Substitutions in a minibinder against an ECF sigma factor

The target was an RNA polymerase sigma-70 factor of the ECF subfamily from Hyphomicrobiales, or possibly one domain of it: MLTRTRFAERLARHQQRLYGYAVAITGDRERARDLLHDCVERAAGARKSPADDPAFRAWLFTIMRNLWIDQVRADRRHSLATETLGDARPDMPVSLETTMVNTFAVRQAFERLSHDHREVLALVDISGFSYQEAADLLSVPRGTVMSRISRAREALARLLADDEPTVVPFSRAPRKV

The starting design was a 65-residue minibinder: SSMEDGFDNKLAILLIPYHKKNGKKASKKIKAFLESLLEIHENDDSEEAKELKKMIREFLEELDQ

Predicted complex (target, then binder):
């Protein structure tokens, strides 16, 4: 039985990877922060948490994934009732600093991947799950994870090729009224 | 450091081995991204940042050959 202090310490060790996963599945940093907050709140309210650290990590990611699936399903029900435009994420204002533009291009390429490609990269390459652990979490065969990760890496590299356009907010200069 | 920096670091760790294994030259976008990470972490002395910077520098040097 862990104290609240030990629970918080265990959570802190996984928080950066958990946030990275949230960014990957939501495609939006503000939604990722909200999802991370909701995940932490759900985990803190649970009566039990796994004692060993690999199981604890998988449990946190499962909570986050289930929260996101439920949110997507709720959004789809509202979309069917109210008809929404495509789900292209509105871009946040992007600084024109060269450093931020360069990191934006790679982040944008990642966000242009299919959902399945983003998710498998986020679990395996970003969060460090084994192929079998990712397969268990995603409820797919291990071979499906292996083929998806190979195709996802290739797709990301293709989106970053020199002749692929980068969509950057075009009118960043301030304009007077 | 920001949680968003951790995500970018993992993308670098993903991209470098992929390009080494496949023998393809890194694009200008990938080179610029990696150079930006060196700049962002210039004053970060953590062991994780040191390992990342070393990996990036070695990769960029290999590309110049």
């Amino acid at each position: 039985m862990l104290t609240r202090t030990r629970f918080a310490e265990r959570l802190a060790r996984h928080q950066q990877r958990l946030y990275g996963y949230a960014v990957a599945i939501t495609g939006d940093r503000e939604r990722a922060r909200d999802l991370l907050h909701d995940c932490v709140e759900r985990a803190a309210g649970a009566r039990k948490s796994p004692a060993d650290d690999p199981a604890f990590r998988a449990w946190l990611f499962t909570i986050m994934r289930n929260l996101w699936i439920d949110q997507v399903r709720a959004d789809r029900r509202h979309s069917l009732a109210t008809e929404t435009l495509g789900d292209a994420r509105p871009d946040m204002p992007v600084s024109l600093e060269t450093t931020m533009v360069n990191t934006f291009a790679v982040r944008q390429a990642f966000e242009r991947l299919s959902h399945d490609h983003r998710e498998v990269l986020a679990l395996v390459d970003i969060s460090g799950f084994s192929y079998q652990e990712a397969a268990d979490l995603l409820s797919v065969p291990r071979g499906t994870v292996m083929s998806r990760i190979s195709r996802a890496r290739e797709a990301l590299a293709r989106l970053l090729a020199d002749d692929e356009p980068t969509v950057v907010p075009f009118s960043r200069a301030p304009r007077k009224v | 450091s920001s949680m968003e920096d951790g995500f970018d670091n993992k993308l670098a760790i993903l991209l470098i081995p992929y390009h080494k294994k496949n023998g393809k030259k890194a694009s200008k976008k990938i080179k610029a991204f990696l150079e930006s990470l060196l700049e962002i972490h210039e004053n970060d002395d953590s062991e994780e940042a040191k390992e990342l910077k070393k990996m990036i520098r070695e990769f960029l040097e290999e590309l110049d050959q």

The site was largely helical. The binder's first helix lay across a nonpolar patch formed by the target's Val23, Phe110 and Ile126, bordered by charged residues including Arg29, Arg107 and Arg153. Its second helix met target Thr99 to Val106 and the loop following target Leu160. All structures and binding outcomes described here were computed rather than measured. Each variant was built on and compared with the baseline, the best design up to that point.

Variant 1. F7S+I30F replaced Phe7, which packed against target Gly20, Val23, Phe110 and Ile126, and Ile30, which rested on target Leu160. The variant was far less likely to bind, by the model, and was discarded. No reliable pose emerged. Serine probably left the nonpolar patch unfilled, although the bulkier Phe30 may have shared responsibility.

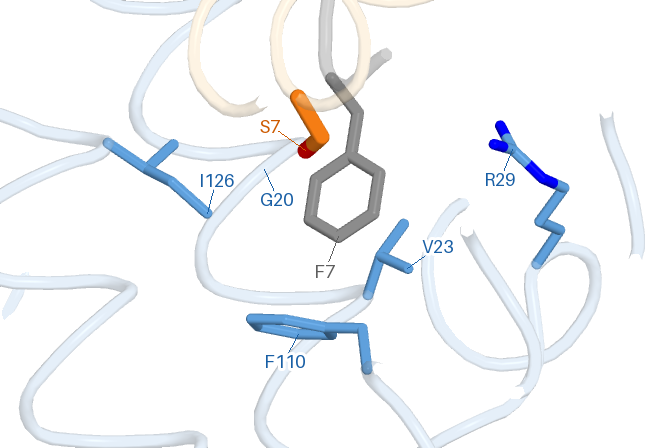
F7S near target Val23, Phe110 and Ile126, with the old side chain gray, the new one orange and target residues blue. Dashes in these pictures mark polar contacts in a single prediction; some don't hold up in repeat predictions, and the text doesn't count them.

Variant 2. Y18F+K29I altered Tyr18, which lay on target Arg153, Glu154 and Ala157, and Lys29, which touched target Leu160 and hydrogen-bonded to Thr166 and the Glu164 backbone. Predicted binding was worse, so neither was kept. Phe18 retained the tyrosine's contacts, whereas Ile29 only grazed the target. The lost hydrogen bonds were the likelier cause.

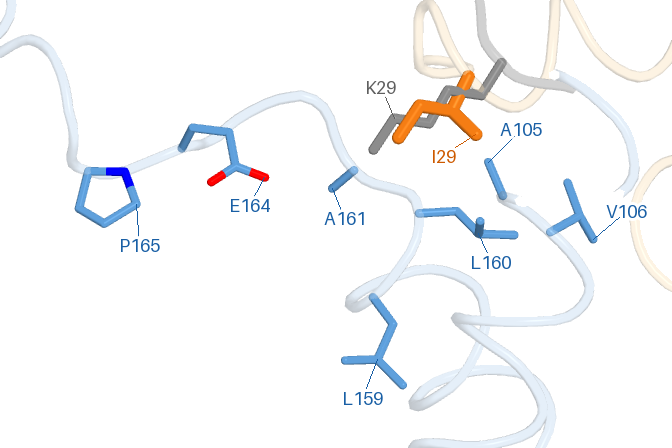
K29I beside target Val106, Leu160 and Glu164.

Variant 3. L14F enlarged a side chain that sat against target Leu121, Asp125 and Arg153. The variant was predicted to bind worse and was dropped. Phe14 exchanged target Leu121 for Leu156, while binder Leu15 lost Leu156 and binder Tyr18 lost target Glu154. The rigid ring seemed to disturb its neighbors' packing.

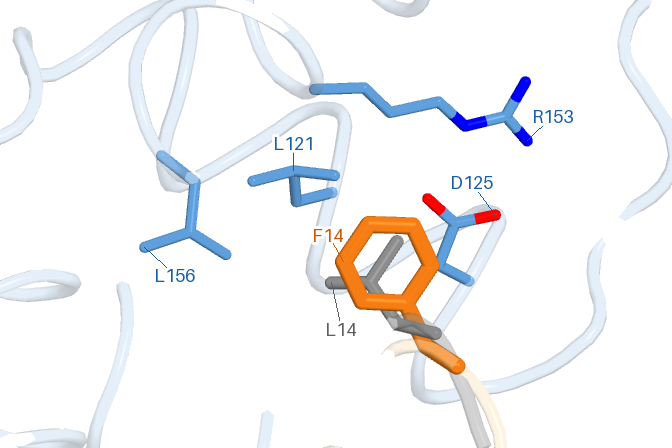
L14F among target Leu121, Asp125, Arg153 and Leu156.

Variant 4. D5Y replaced a first-helix aspartate that had no stable contact with the target. By the model, this design was more likely to bind, and it became the baseline. Tyr5 merely brushed target Arg107, but binder Phe7 now packed against that arginine too. A small adjustment of the helix may have helped, since the tyrosine's own contact explained little.

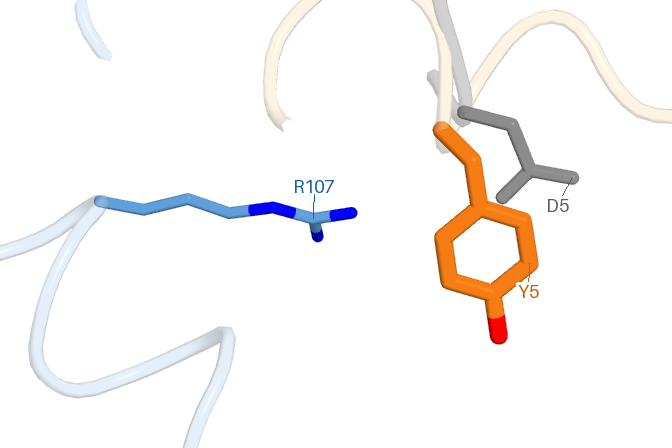
D5Y near target Arg107.

Variant 5. L11I+A32N+S36D+N43D changed Leu11, on target Val106 and Phe110; Ala32, on target Asn102; Ser36, which touched target Thr99 and hydrogen-bonded to Asn102; and Asn43, a loop residue without steady contacts. Predicted binding was essentially unchanged, and the baseline stood. Ile11 kept the leucine's partners and added target Leu156, while Asn32 and Asp36 both engaged Asn102. Binder Leu15 lost its packing, so gains and losses may have canceled.

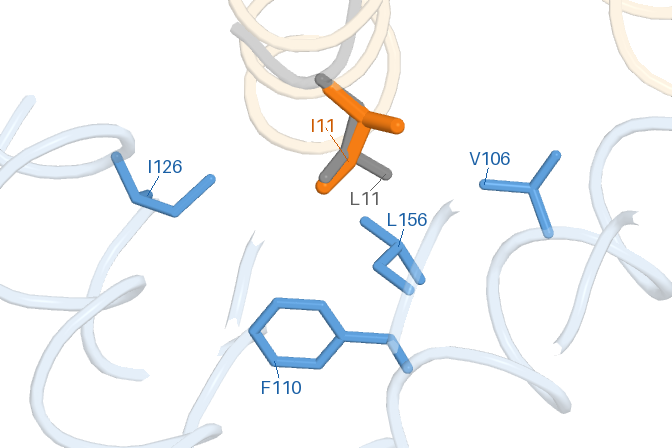
L11I with target Val106, Phe110, Ile126 and Leu156.

Variant 6. E4D+F7Y+L11F+F33L shortened Glu4, which formed a salt bridge with target Arg29, and altered Phe7 and Leu11 on the patch around target Phe110, along with Phe33 on target Thr103 and Val106. The design was predicted to bind much worse and was abandoned. The model could not place it with confidence. An added hydroxyl and a new ring may have crowded the patch, but no single substitution could be blamed.

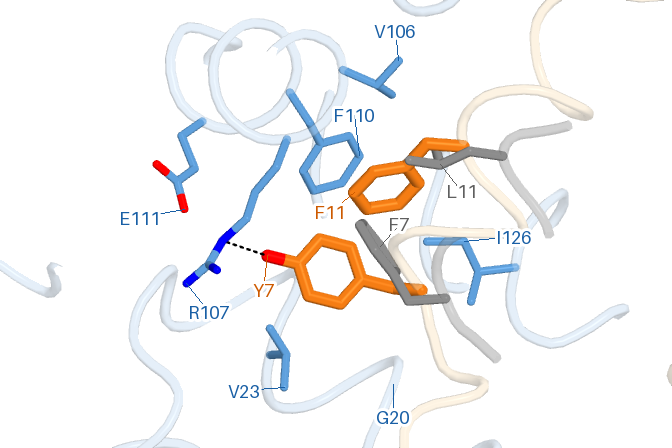
F7Y and L11F around target Val23, Val106, Phe110 and Ile126.

Variant 7. D8E+K10R+L14M+A32N involved Asp8, salt-bridged to target Arg107; Lys10, on target Ile126 and near the like charge of Arg17; Leu14, on target Asp125, Arg153 and Leu156; and Ala32, on target Asn102. The combination was predicted to bind better, and all four were carried forward. Glu8 kept the salt bridge and reached target Thr103. Arg10, though still near Arg17, hydrogen-bonded to the backbone of target Asp125 and Ile126. Met14 stayed on Asp125 and Arg153, and Asn32 gained a backbone hydrogen bond with Asn102. The added polar contacts plausibly helped, though their separate effects were unresolved.

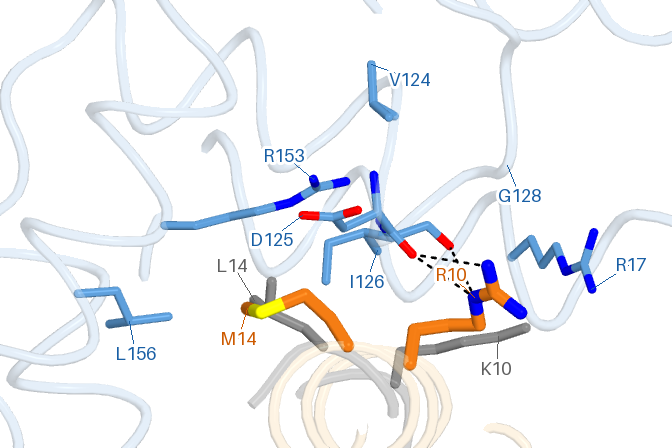
L14M and K10R beside target Arg17, Asp125, Ile126 and Arg153.

Variant 8. F7M replaced the ring that covered target Gly20, Val23, Ala24, Arg107, Phe110 and Ile126. The variant was about as likely to bind, by the model, and Phe7 was retained. Methionine reached all these partners except Gly20, suggesting that the position needed nonpolar bulk more than aromaticity.

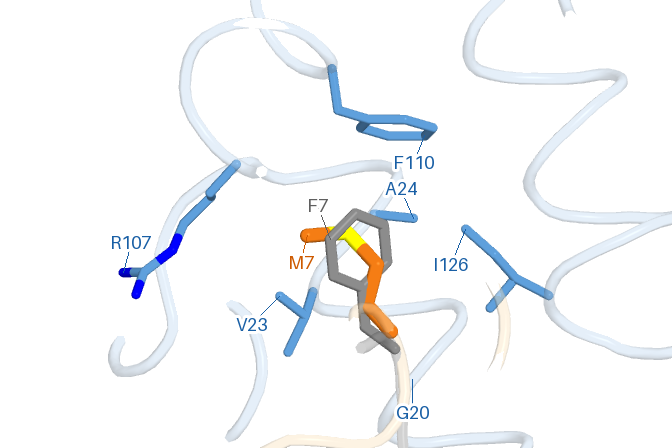
F7M against target Val23, Ala24, Phe110 and Ile126.

Variant 9. S1F+Y18I+F33L+I40M changed Ser1, which had no lasting contact; Tyr18, on target Arg153, Glu154 and Ala157; Phe33, on target Thr103 and Val106; and Ile40, on target Thr99. Predicted binding was far worse, and the set was rejected. Phe1 scarcely met target Gln16, Ile18 held only Arg153, Leu33 kept its partners, and Met40 shifted to target Met100. Binder Arg10 also lost its hydrogen bond to target Asp125. Smaller side chains at 18 and 33 may have loosened both helices.

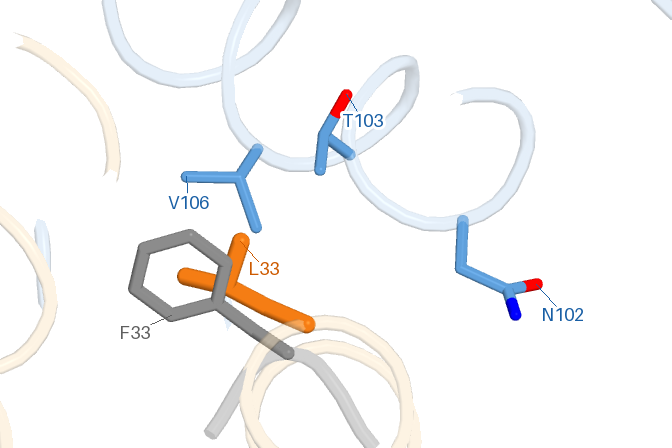
F33L beside target Asn102, Thr103 and Val106.

Variant 10. E4N+M14Y+I30L+E48A altered Glu4, salt-bridged to target Arg29 and Arg33; Met14, on target Asp125 and Arg153; Ile30, on target Leu160; and Glu48, a third-helix residue that grazed target Gln16. The model made this design much less likely to bind, and it was set aside. Asn4 had only a backbone hydrogen bond with Arg29, Tyr14 touched only Arg153, and neither Leu30 nor Ala48 held a steady contact. Binder Leu11 also slipped off target Phe110. Lost charge pairing and poorer packing could both have contributed.

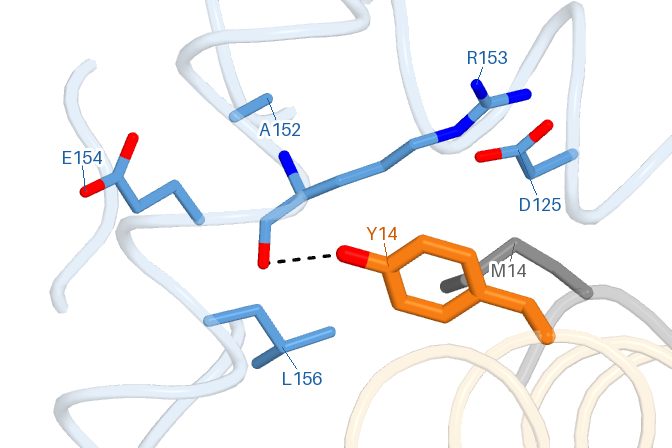
M14Y near target Asp125, Arg153 and Leu156.

Variant 11. G6K added a side chain where the first helix barely met target Gln16 and Gly20. It made no real difference to predicted binding and was not adopted. Lys6 packed against Gly20 but formed no hydrogen bond or salt bridge, apparently too little to matter.

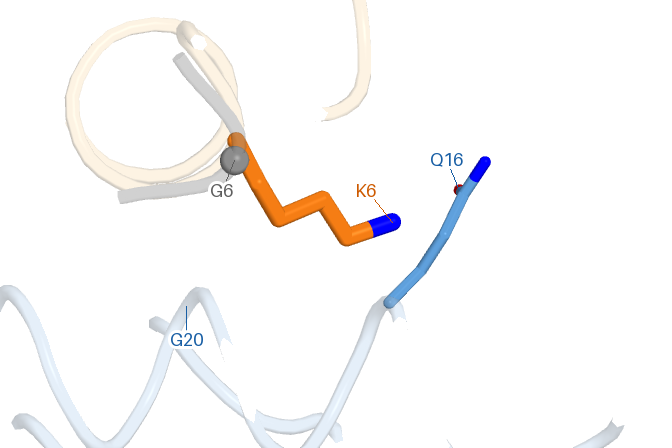
G6K beside target Gln16 and Gly20.

Variant 12. G6Y+K24L again replaced Gly6, near target Gln16 and Gly20, together with Lys24, a loop residue with no persistent target contact. The pair was predicted to bind better and entered the baseline. Tyr6 packed against target Gln16 and Arg17 and hydrogen-bonded to Arg17, while Leu24 stayed clear of the interface. The tyrosine, offering both a broad ring and a polar tip, was the probable contributor, though it was not tested alone.

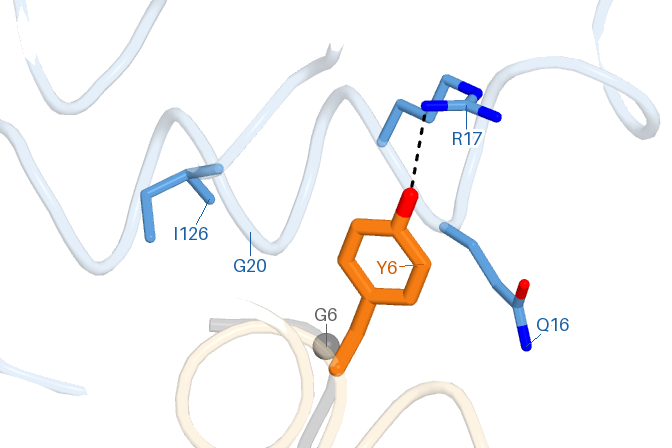
G6Y with target Gln16, Arg17, Gly20 and Ile126.

Variant 13. Y5W+E39D changed Tyr5, by then lightly touching target Arg29, and Glu39, which lay on target Thr99. The likelihood of binding stayed about level in the model, so the baseline was kept. Trp5 packed against Arg29 and target Thr103, but the shorter Asp39 lost Thr99. The effects may have offset each other, or both may have been small.

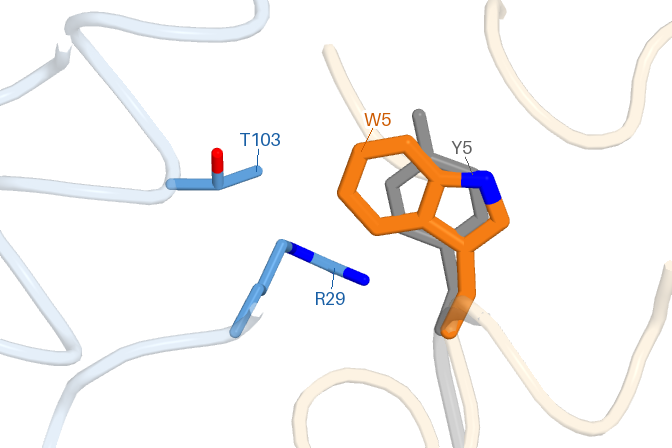
Y5W between target Arg29 and Thr103.

Variant 14. L11K+F33L replaced Leu11, on target Phe110 and Ile126, and Phe33, on target Thr103 and Val106. This variant was expected to bind far worse and went no further. It yielded no dependable pose. Burying a charge in the nonpolar patch was probably costly, although F33L may have added to the loss.

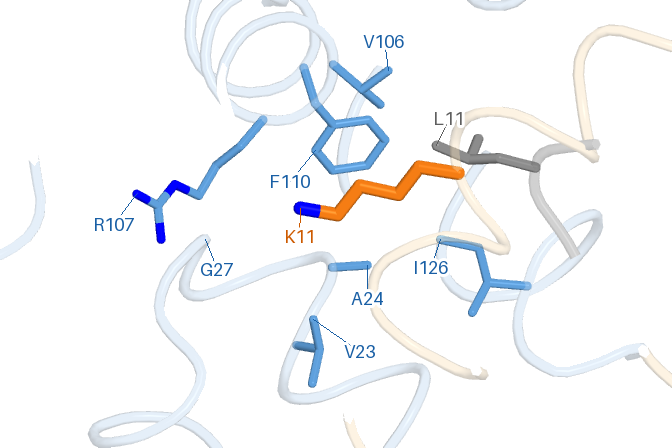
L11K among target Val23, Val106, Phe110 and Ile126.

Variant 15. L11G removed the side chain that rested on target Phe110 and Ile126. Binding became far less likely, by the model, and Leu11 stayed. Again no convincing pose was found, this time after a single substitution. Glycine presumably left a cavity and may also have destabilized the helix.

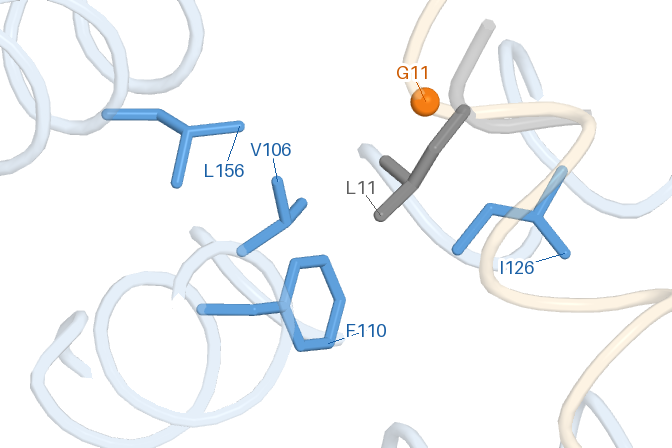
L11G near target Val106, Phe110, Ile126 and Leu156.

The best design overall was variant 12, which carried D5Y+G6Y+D8E+K10R+L14M+K24L+A32N and was predicted to bind far better than the starting design, with a confidently modelled interface. Its sequence was: SSMEYYFENRLAIMLIPYHKKNGLKASKKIKNFLESLLEIHENDDSEEAKELKKMIREFLEELDQ

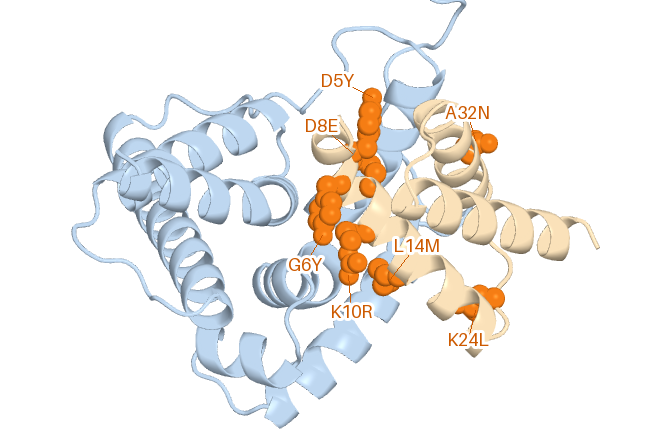
The whole final complex, with the target pale blue, the binder pale orange and side chains that differ from the start as orange spheres.

The predictions favored a nonpolar core at binder positions 7 and 11, covering target Phe110 and Ile126. Phenylalanine or methionine served at 7, and leucine or apparently isoleucine at 11. Glycine at 11 was enough to lose the pose, and designs with lysine or phenylalanine there, or serine or tyrosine at 7, lost it too. Position 14 favored leucine or methionine over a ring.

Around this core, the favored binder had tyrosines at 5 and 6, the latter hydrogen-bonded to target Arg17, and acidic residues at 4 and 8 facing the target's arginines. Arg10 and Lys29 reached target backbone groups, while Asn32 and Ser36 engaged target Asn102. Binder Tyr18, Ile30 and Phe33 supplied further packing. Every variant that altered one of these three was predicted to bind worse, so the predictions favored keeping them, though none was changed alone.